# Design review: a minibinder against bacterial chorismate mutase

The target is a bacterial chorismate mutase.

Target sequence: MLFGIRGATTVVANTQEQILAETKKLLQALFTANGIDIASPEHTLVSIIFTTTPDLNAEFPAKAARLLGLTQVPLLGCVETAVPHGLSLCIRVLIHAYLPEGTKVKHIYLNEAAQLRPDWQA

Starting binder sequence: GLSVNEELAYLIARLLRRAAPAAEVTVYRRRDFLLIVLERNGRTAFFNFDLEEDEGDDGGSVARDFRRFLRANPGIVLSDADRAEFERFLRRR

The two are predicted to dock like this:
Amino acid sequence: MLFGIRGATTVVANTQEQILAETKKLLQALFTANGIDIASPEHTLVSIIFTTTPDLNAEFPAKAARLLGLTQVPLLGCVETAVPHGLSLCIRVLIHAYLPEGTKVKHIYLNEAAQLRPDWQA
Amino acid sequence: GLSVNEELAYLIARLLRRAAPAAEVTVYRRRDFLLIVLERNGRTAFFNFDLEEDEGDDGGSVARDFRRFLRANPGIVLSDADRAEFERFLRRR
Repeated sequence: MLFGIRGATTVVANTQEQILAETKKLLQALFTANGIDIASPEHTLVSIIFTTTPDLNAEFPAKAARLLGLTQVPLLGCVETAVPHGLSLCIRVLIHAYLPEGTKVKHIYLNEAAQLRPDWQA
Repeated sequence: GLSVNEELAYLIARLLRRAAPAAEVTVYRRRDFLLIVLERNGRTAFFNFDLEEDEGDDGGSVARDFRRFLRANPGIVLSDADRAEFERFLRRR
């Protein structure tokens, strides 16, 4: 069954190293929490779409996916809408994947992107 | 045995269980990273960090990421004793 899975994270600076490292962490969390095995991704992963806020242009987040071995999965990168007072230094991801029927997908928000999800309460 | 990052990972998981005792805490261990998921009342918090050592990084990157996690999740608060335990671990390196 086809599912959409969302994720987001932030970097501390507009650098190649930060963009690649934080995108990798986000993708790993998304795959792990949703039971996605990337050893044979072409039958599970349909596409991965990345956005960056306009302040992030030092590297393509999609390169992190290619470095993880996702060379046969369609990847697309876009610039995020520049809404005033929106979260800065932010990388967002949308994954389309086939998962078992009845799967409760887990959307992942790391670092300062945690503010994009309902508030955690202890 | 364990690397500094692995020891720090186990410490962090223990501290988070104590800081959020009513939460369901799931730990996903992979060869090169660890993901901790905390869930309570339909809300979820996530902590992902690398287990692979960076040369010269004696747990500093993981500690920085954990402090960032706590700032991003202000409803998860370490007790004074648990904060002291975390800081002692970092110092005895």

All structures and binding effects described here are computed predictions, not experimental measurements.

## F33E, F46I, R68Y and N73D

The first step combines F33E, F46I, R68Y and N73D, and the variant ranks far worse than the starting sequence. Beforehand, binder F33 lies against target Q28 and T32, and binder F46 against target H107 and I108. Binder R68 forms a salt bridge with target E112, while binder N73 hydrogen-bonds to target R117. The variant cannot be placed reliably on the target, and no single change can be blamed.

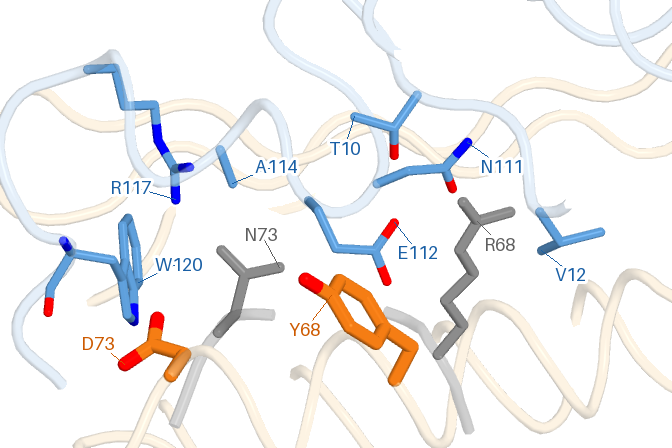
R68Y and N73D, overlaid on the parent's pose near target T10, E112 and R117, with old side chains gray, new ones orange and target residues blue. Throughout, dashed lines are the polar contacts of just the one model drawn; the text goes by what most predictions agree on, which may be fewer bonds.

## Y28H, R30Q, D50E and R68H

Together, Y28H, R30Q, D50E and R68H make a far poorer predicted binder. In the parent sequence, Y28 rests on target T32, while binder R30 and D50 only graze the same helix. Histidine is shorter than arginine and mostly neutral, so it may not replace binder R68's bonds to target T10 and E112. That remains conjecture, since the variant's binding position is uncertain.

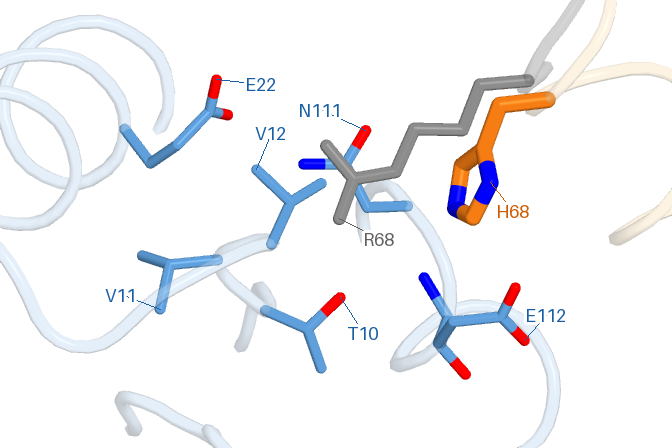
R68H beside target T10, N111 and E112.

## D50W

D50W ranks about the same as the parent sequence and is not kept. On the binder's third strand, the aspartate only brushes target K25, whereas tryptophan lies against both K25 and Q28. Nearby, binder N48 shifts its packing from target K25 to L110. Covering more of this helix brings no evident net benefit.

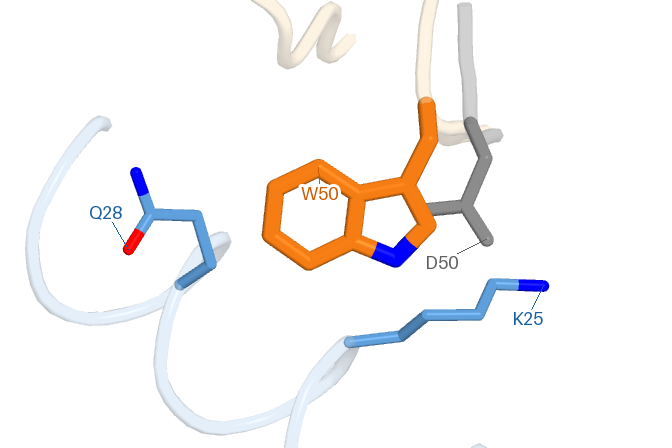
D50W with target K25 and Q28.

## F46A

F46A is predicted to strengthen binding greatly, and the variant becomes the parent sequence. The phenylalanine on the third strand touches target H107 and I108; alanine keeps only I108. Binder R40 also loses its hydrogen bond to the backbone of target A122, so the contacts alone do not explain the gain. One inference is that the ring crowds the target strand, and a methyl group lets the surfaces fit more comfortably.

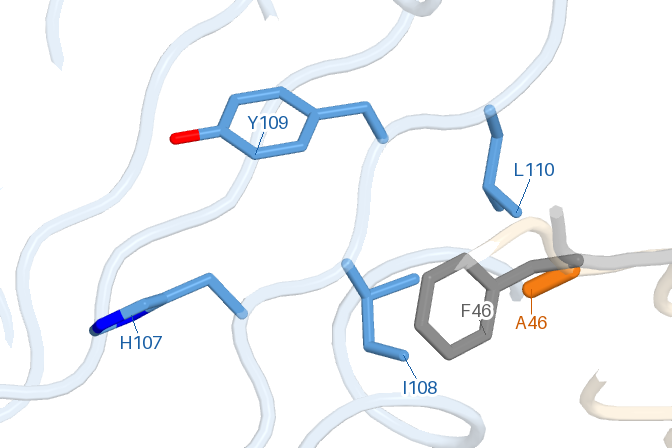
F46A opposite target H107, I108, Y109 and L110.

## L35H

With L35H, the design is far inferior by the score. Binder L35, on the second strand, sits against A29 and T32 of the target helix, and the histidine variant has no dependable bound arrangement. A flat, polar ring probably matches the methyl groups of this patch less well than leucine does.

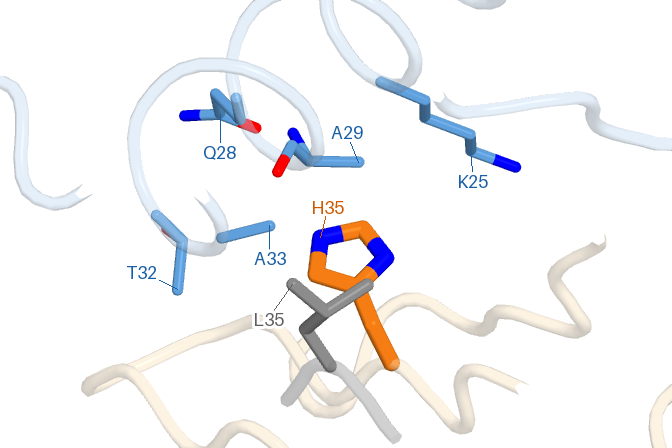
L35H near target Q28, A29, T32 and A33.

## V37F, N48Q, R68F and I76F

The combination of V37F, N48Q, R68F and I76F ranks worse than the parent sequence. Binder F37 reaches target K106 and I108, binder Q48 preserves the hydrogen bond to the target K25 backbone, and binder F76 stays on target W120. Binder F68 remains against target N111 and E112 but lacks arginine's salt bridge and its hydrogen bonds to target T10. Lost polar contacts or added bulk could be responsible; this step cannot separate them.

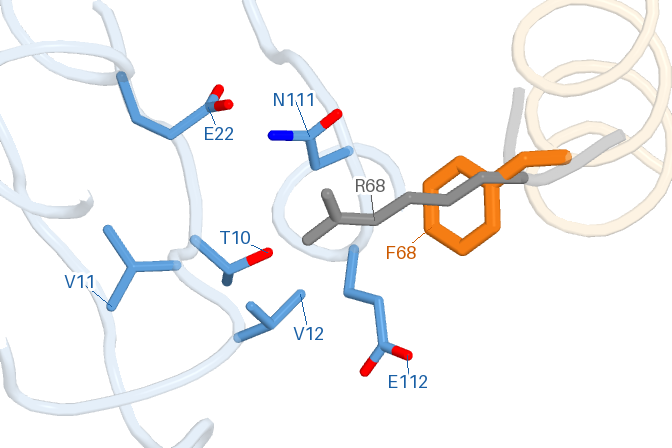
R68F among target T10, N111 and E112.

## L35V

L35V is predicted to diminish binding sharply. Valine touches target A29 and T32 just as leucine does, and new contacts appear elsewhere, so the contact pattern offers no explanation. The shorter side chain, branched close to the backbone, may fill the space against the helix less snugly.

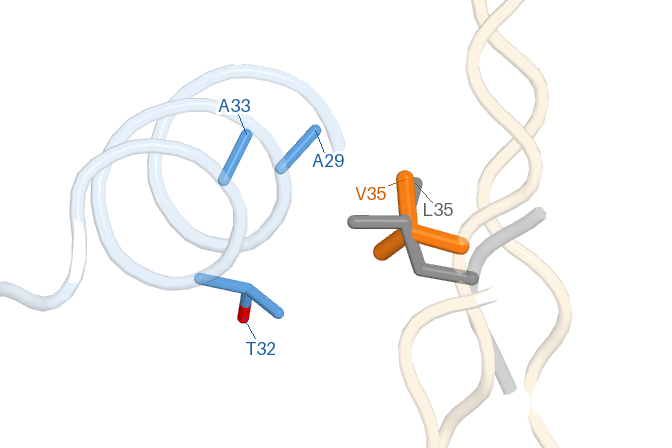
L35V facing target A29, T32 and A33.

## L35A

L35A ranks far worse than the parent sequence. Alanine removes most of the side chain that meets target A29 and T32, and no reliable complex emerges. Taken with histidine and valine, it suggests that this position needs leucine's reach and shape as well as its nonpolar character.

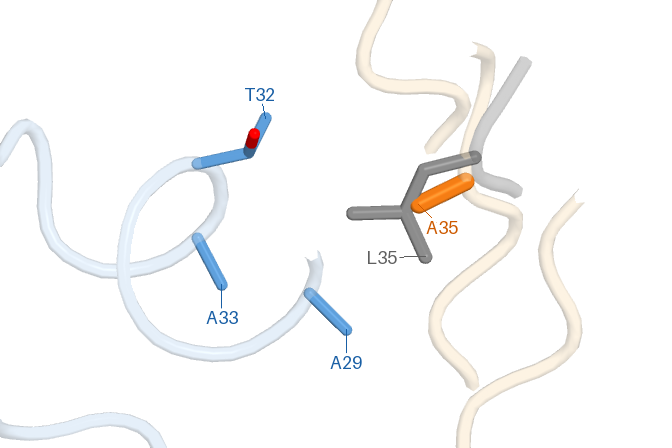
L35A alongside target A29, T32 and A33.

## D32H, R43I, F47A and R68L

The variant carrying D32H, R43I, F47A and R68L is a better predicted binder, and all four changes join F46A in the parent sequence. Binder R43 touches target P118 and hydrogen-bonds to the D119 backbone; isoleucine gives up that bond and nestles against target R117, P118 and W120. A nonpolar side chain plausibly suits the proline and tryptophan rings.

Binder L68 keeps contact with target N111 and E112 without arginine's polar bonds. Binder H32 has no persistent partner, and binder A47 only skims target L110. Elsewhere, binder R40 regains its bond to target A122, while binder R64 comes close to the similarly charged target K25. The credit belongs to the group as a whole.

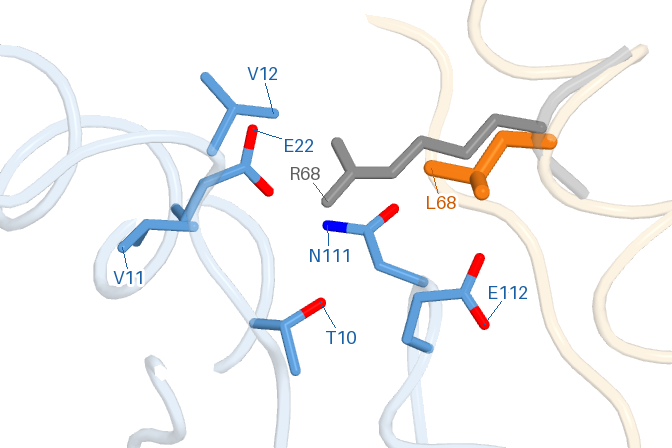
R68L next to target T10, N111 and E112.

## R40L

R40L leaves predicted binding essentially unchanged and is not carried forward. Arginine on the second strand leans on target W120 and hydrogen-bonds to the A122 backbone. Leucine touches both residues without that bond, which suggests the bond is dispensable or offset by nonpolar contact.

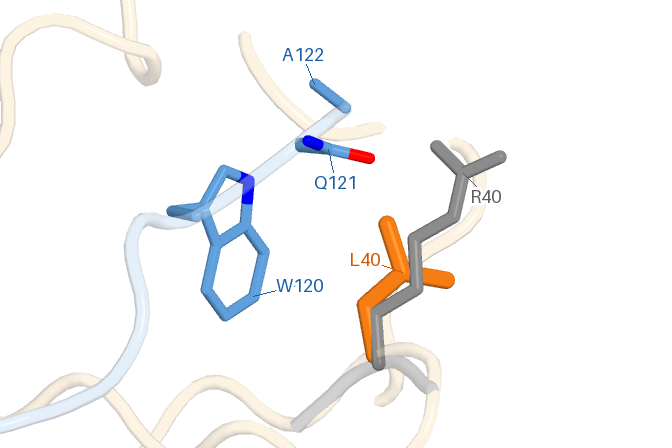
R40L with target W120, Q121 and A122.

## F33R, L35R, A72L and I76V

Applying F33R, L35R, A72L and I76V gives a much poorer predicted binder. In the parent sequence, F33 and L35 cover target Q28, A29 and T32, binder A72 grazes target N111 and A114, and binder I76 meets target W120. The variant has no trustworthy placement. Burying charge at binder position 35 is a plausible cause, given the earlier substitutions there, but the other changes may contribute.

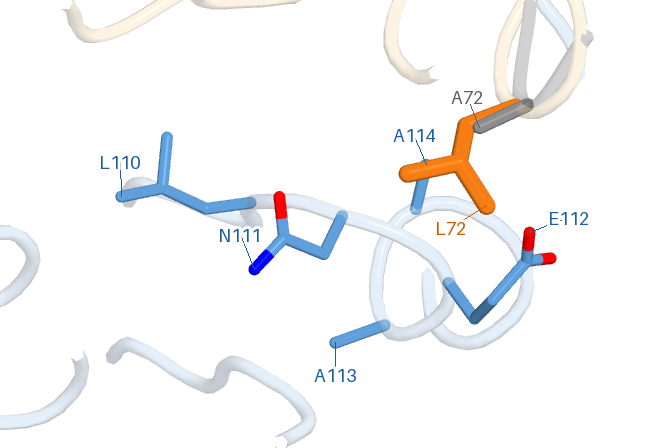
A72L, overlaid on the parent's pose, near target N111, E112 and A114.

## S3P, Y28H, N48F and L68R

S3P, Y28H, N48F and L68R together rank about level with the parent sequence, which is retained. Binder position 3 makes no lasting contact either way. Binder H28 keeps target T32 but loses A33 and the hydrogen bond to K106. Binder F48 trades hydrogen bonds to target K25 and Q28 for packing against those residues and L110. Binder R68 recovers its bonds to target T10 and E112. These effects may cancel, or each may be small.

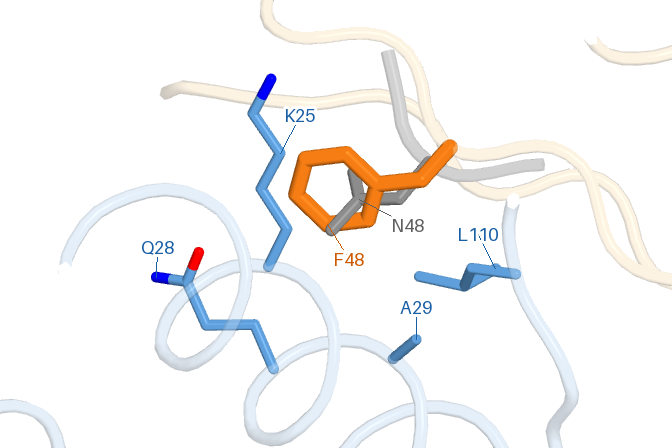
N48F amid target K25, Q28, A29 and L110.

## A23F, R40N, T44E and A45I

As a set, A23F, R40N, T44E and A45I are predicted to weaken binding greatly. Binder F23 and I45 both touch target W120, but binder N40 and L38 lose hold of it. The backbone hydrogen bond from binder position 44 to target R117 disappears, and binder I43 parts from target R117 and P118. Enlarging the two alanines may displace the target loop, although neither change is tested alone.

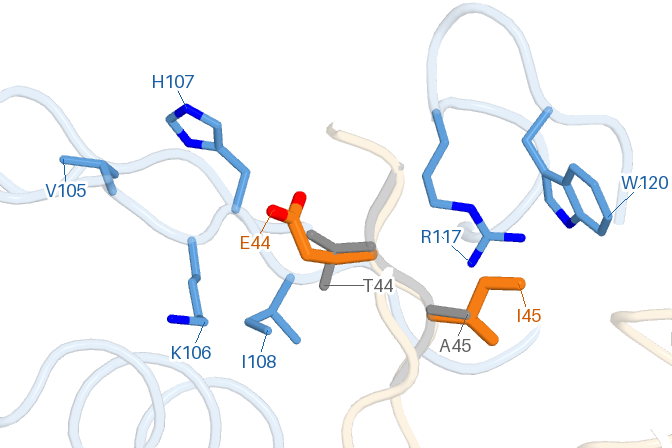
T44E and A45I with target K106, H107, R117 and W120.

## A46Y

A46Y is far inferior to the parent sequence by the score. Tyrosine still meets target I108, but binder E39 loses its salt bridge to target K106, and binder Y28 leaves target A33. Both tyrosine and phenylalanine rank well below alanine here, supporting the inference that an aromatic ring is too bulky beside this strand.

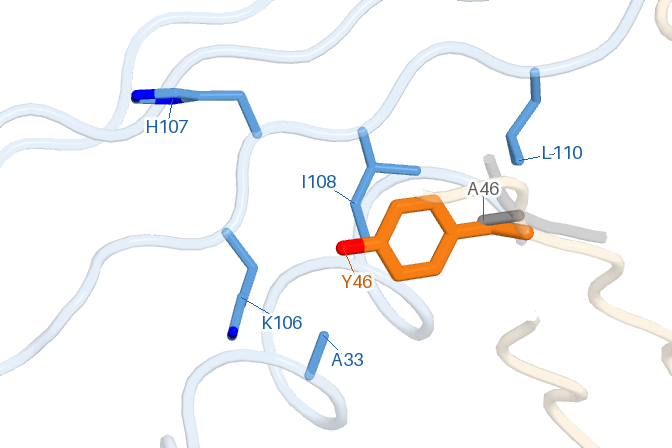
A46Y near target A33, K106 and I108.

## L38K

The single change L38K ranks far worse. Lysine, like leucine, contacts target W120, but its neighbours lose ground: binder A23 leaves that tryptophan, binder R40 loses its bond to target A122, and binder I43 leaves target P118. A charge within this largely nonpolar cluster probably disturbs the seating of the target loop.

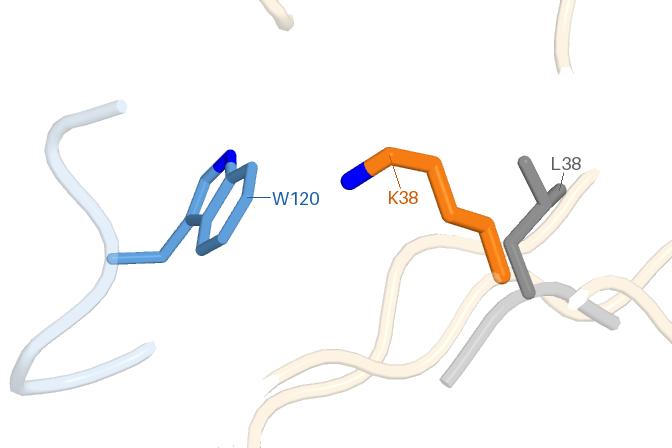
L38K beside target W120.

## L38F, E39K, I43L and A45L

Combining L38F, E39K, I43L and A45L is predicted to diminish binding severely. Binder F38, L43 and L45 all retain contact with target W120, yet binder T44 and N73 lose their hydrogen bonds to target R117. Reversing the charge at binder position 39 also removes the salt bridge to target K106. Either the reshaped cluster or the charge reversal could account for the decline.

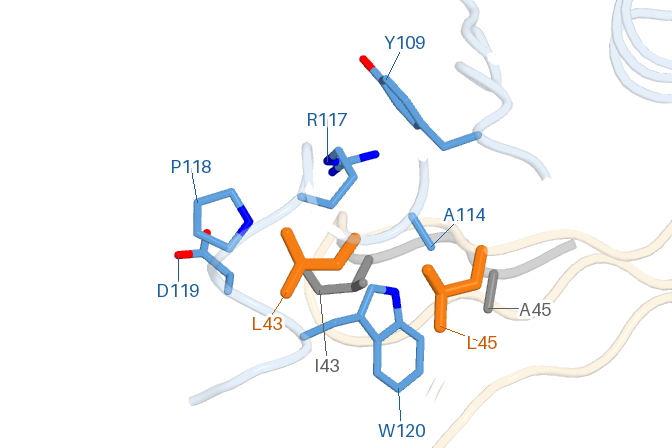
I43L and A45L with target A114, R117, D119 and W120.

## The resulting design

The best design carries D32H, R43I, F46A, F47A and R68L. It ranks far better than the start, and its interface is modelled with confidence.

Final binder sequence: GLSVNEELAYLIARLLRRAAPAAEVTVYRRRHFLLIVLERNGITAAANFDLEEDEGDDGGSVARDFRLFLRANPGIVLSDADRAEFERFLRRR

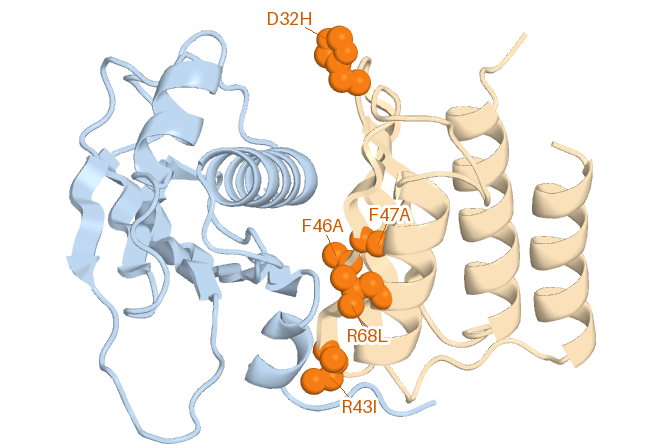
The whole final complex, with the target pale blue, the binder pale orange and side chains that differ from the start as orange spheres.

## What this target wants from a binder

The predictions most clearly favor three binder residues, each supported by single changes: leucine at 35 against target A29 and T32, leucine at 38 against target W120, and a small alanine at 46 opposite target I108.

Around target W120, the favored design also uses binder A23, I43, A45 and I76 to form a nonpolar seat. Binder T44 and N73 hydrogen-bond to target R117, and binder E39 pairs with target K106. Along the target helix, binder Y28 and F33 supply aromatic contact, while binder N48 and D65 give target K25 polar partners. None of these is tested alone, so their individual importance is less certain. Binder position 40 accepts arginine or leucine, and position 50 aspartate or tryptophan; the salt bridge from position 68 appears optional.

The predictions argue against aromatic rings at binder position 46, shorter or polar residues at 35, and lysine at 38. More tentatively, they discourage extra bulk around target W120 and a positive charge facing target K106. Overall, they favor side chains that fit the available space over those that simply touch more of the target.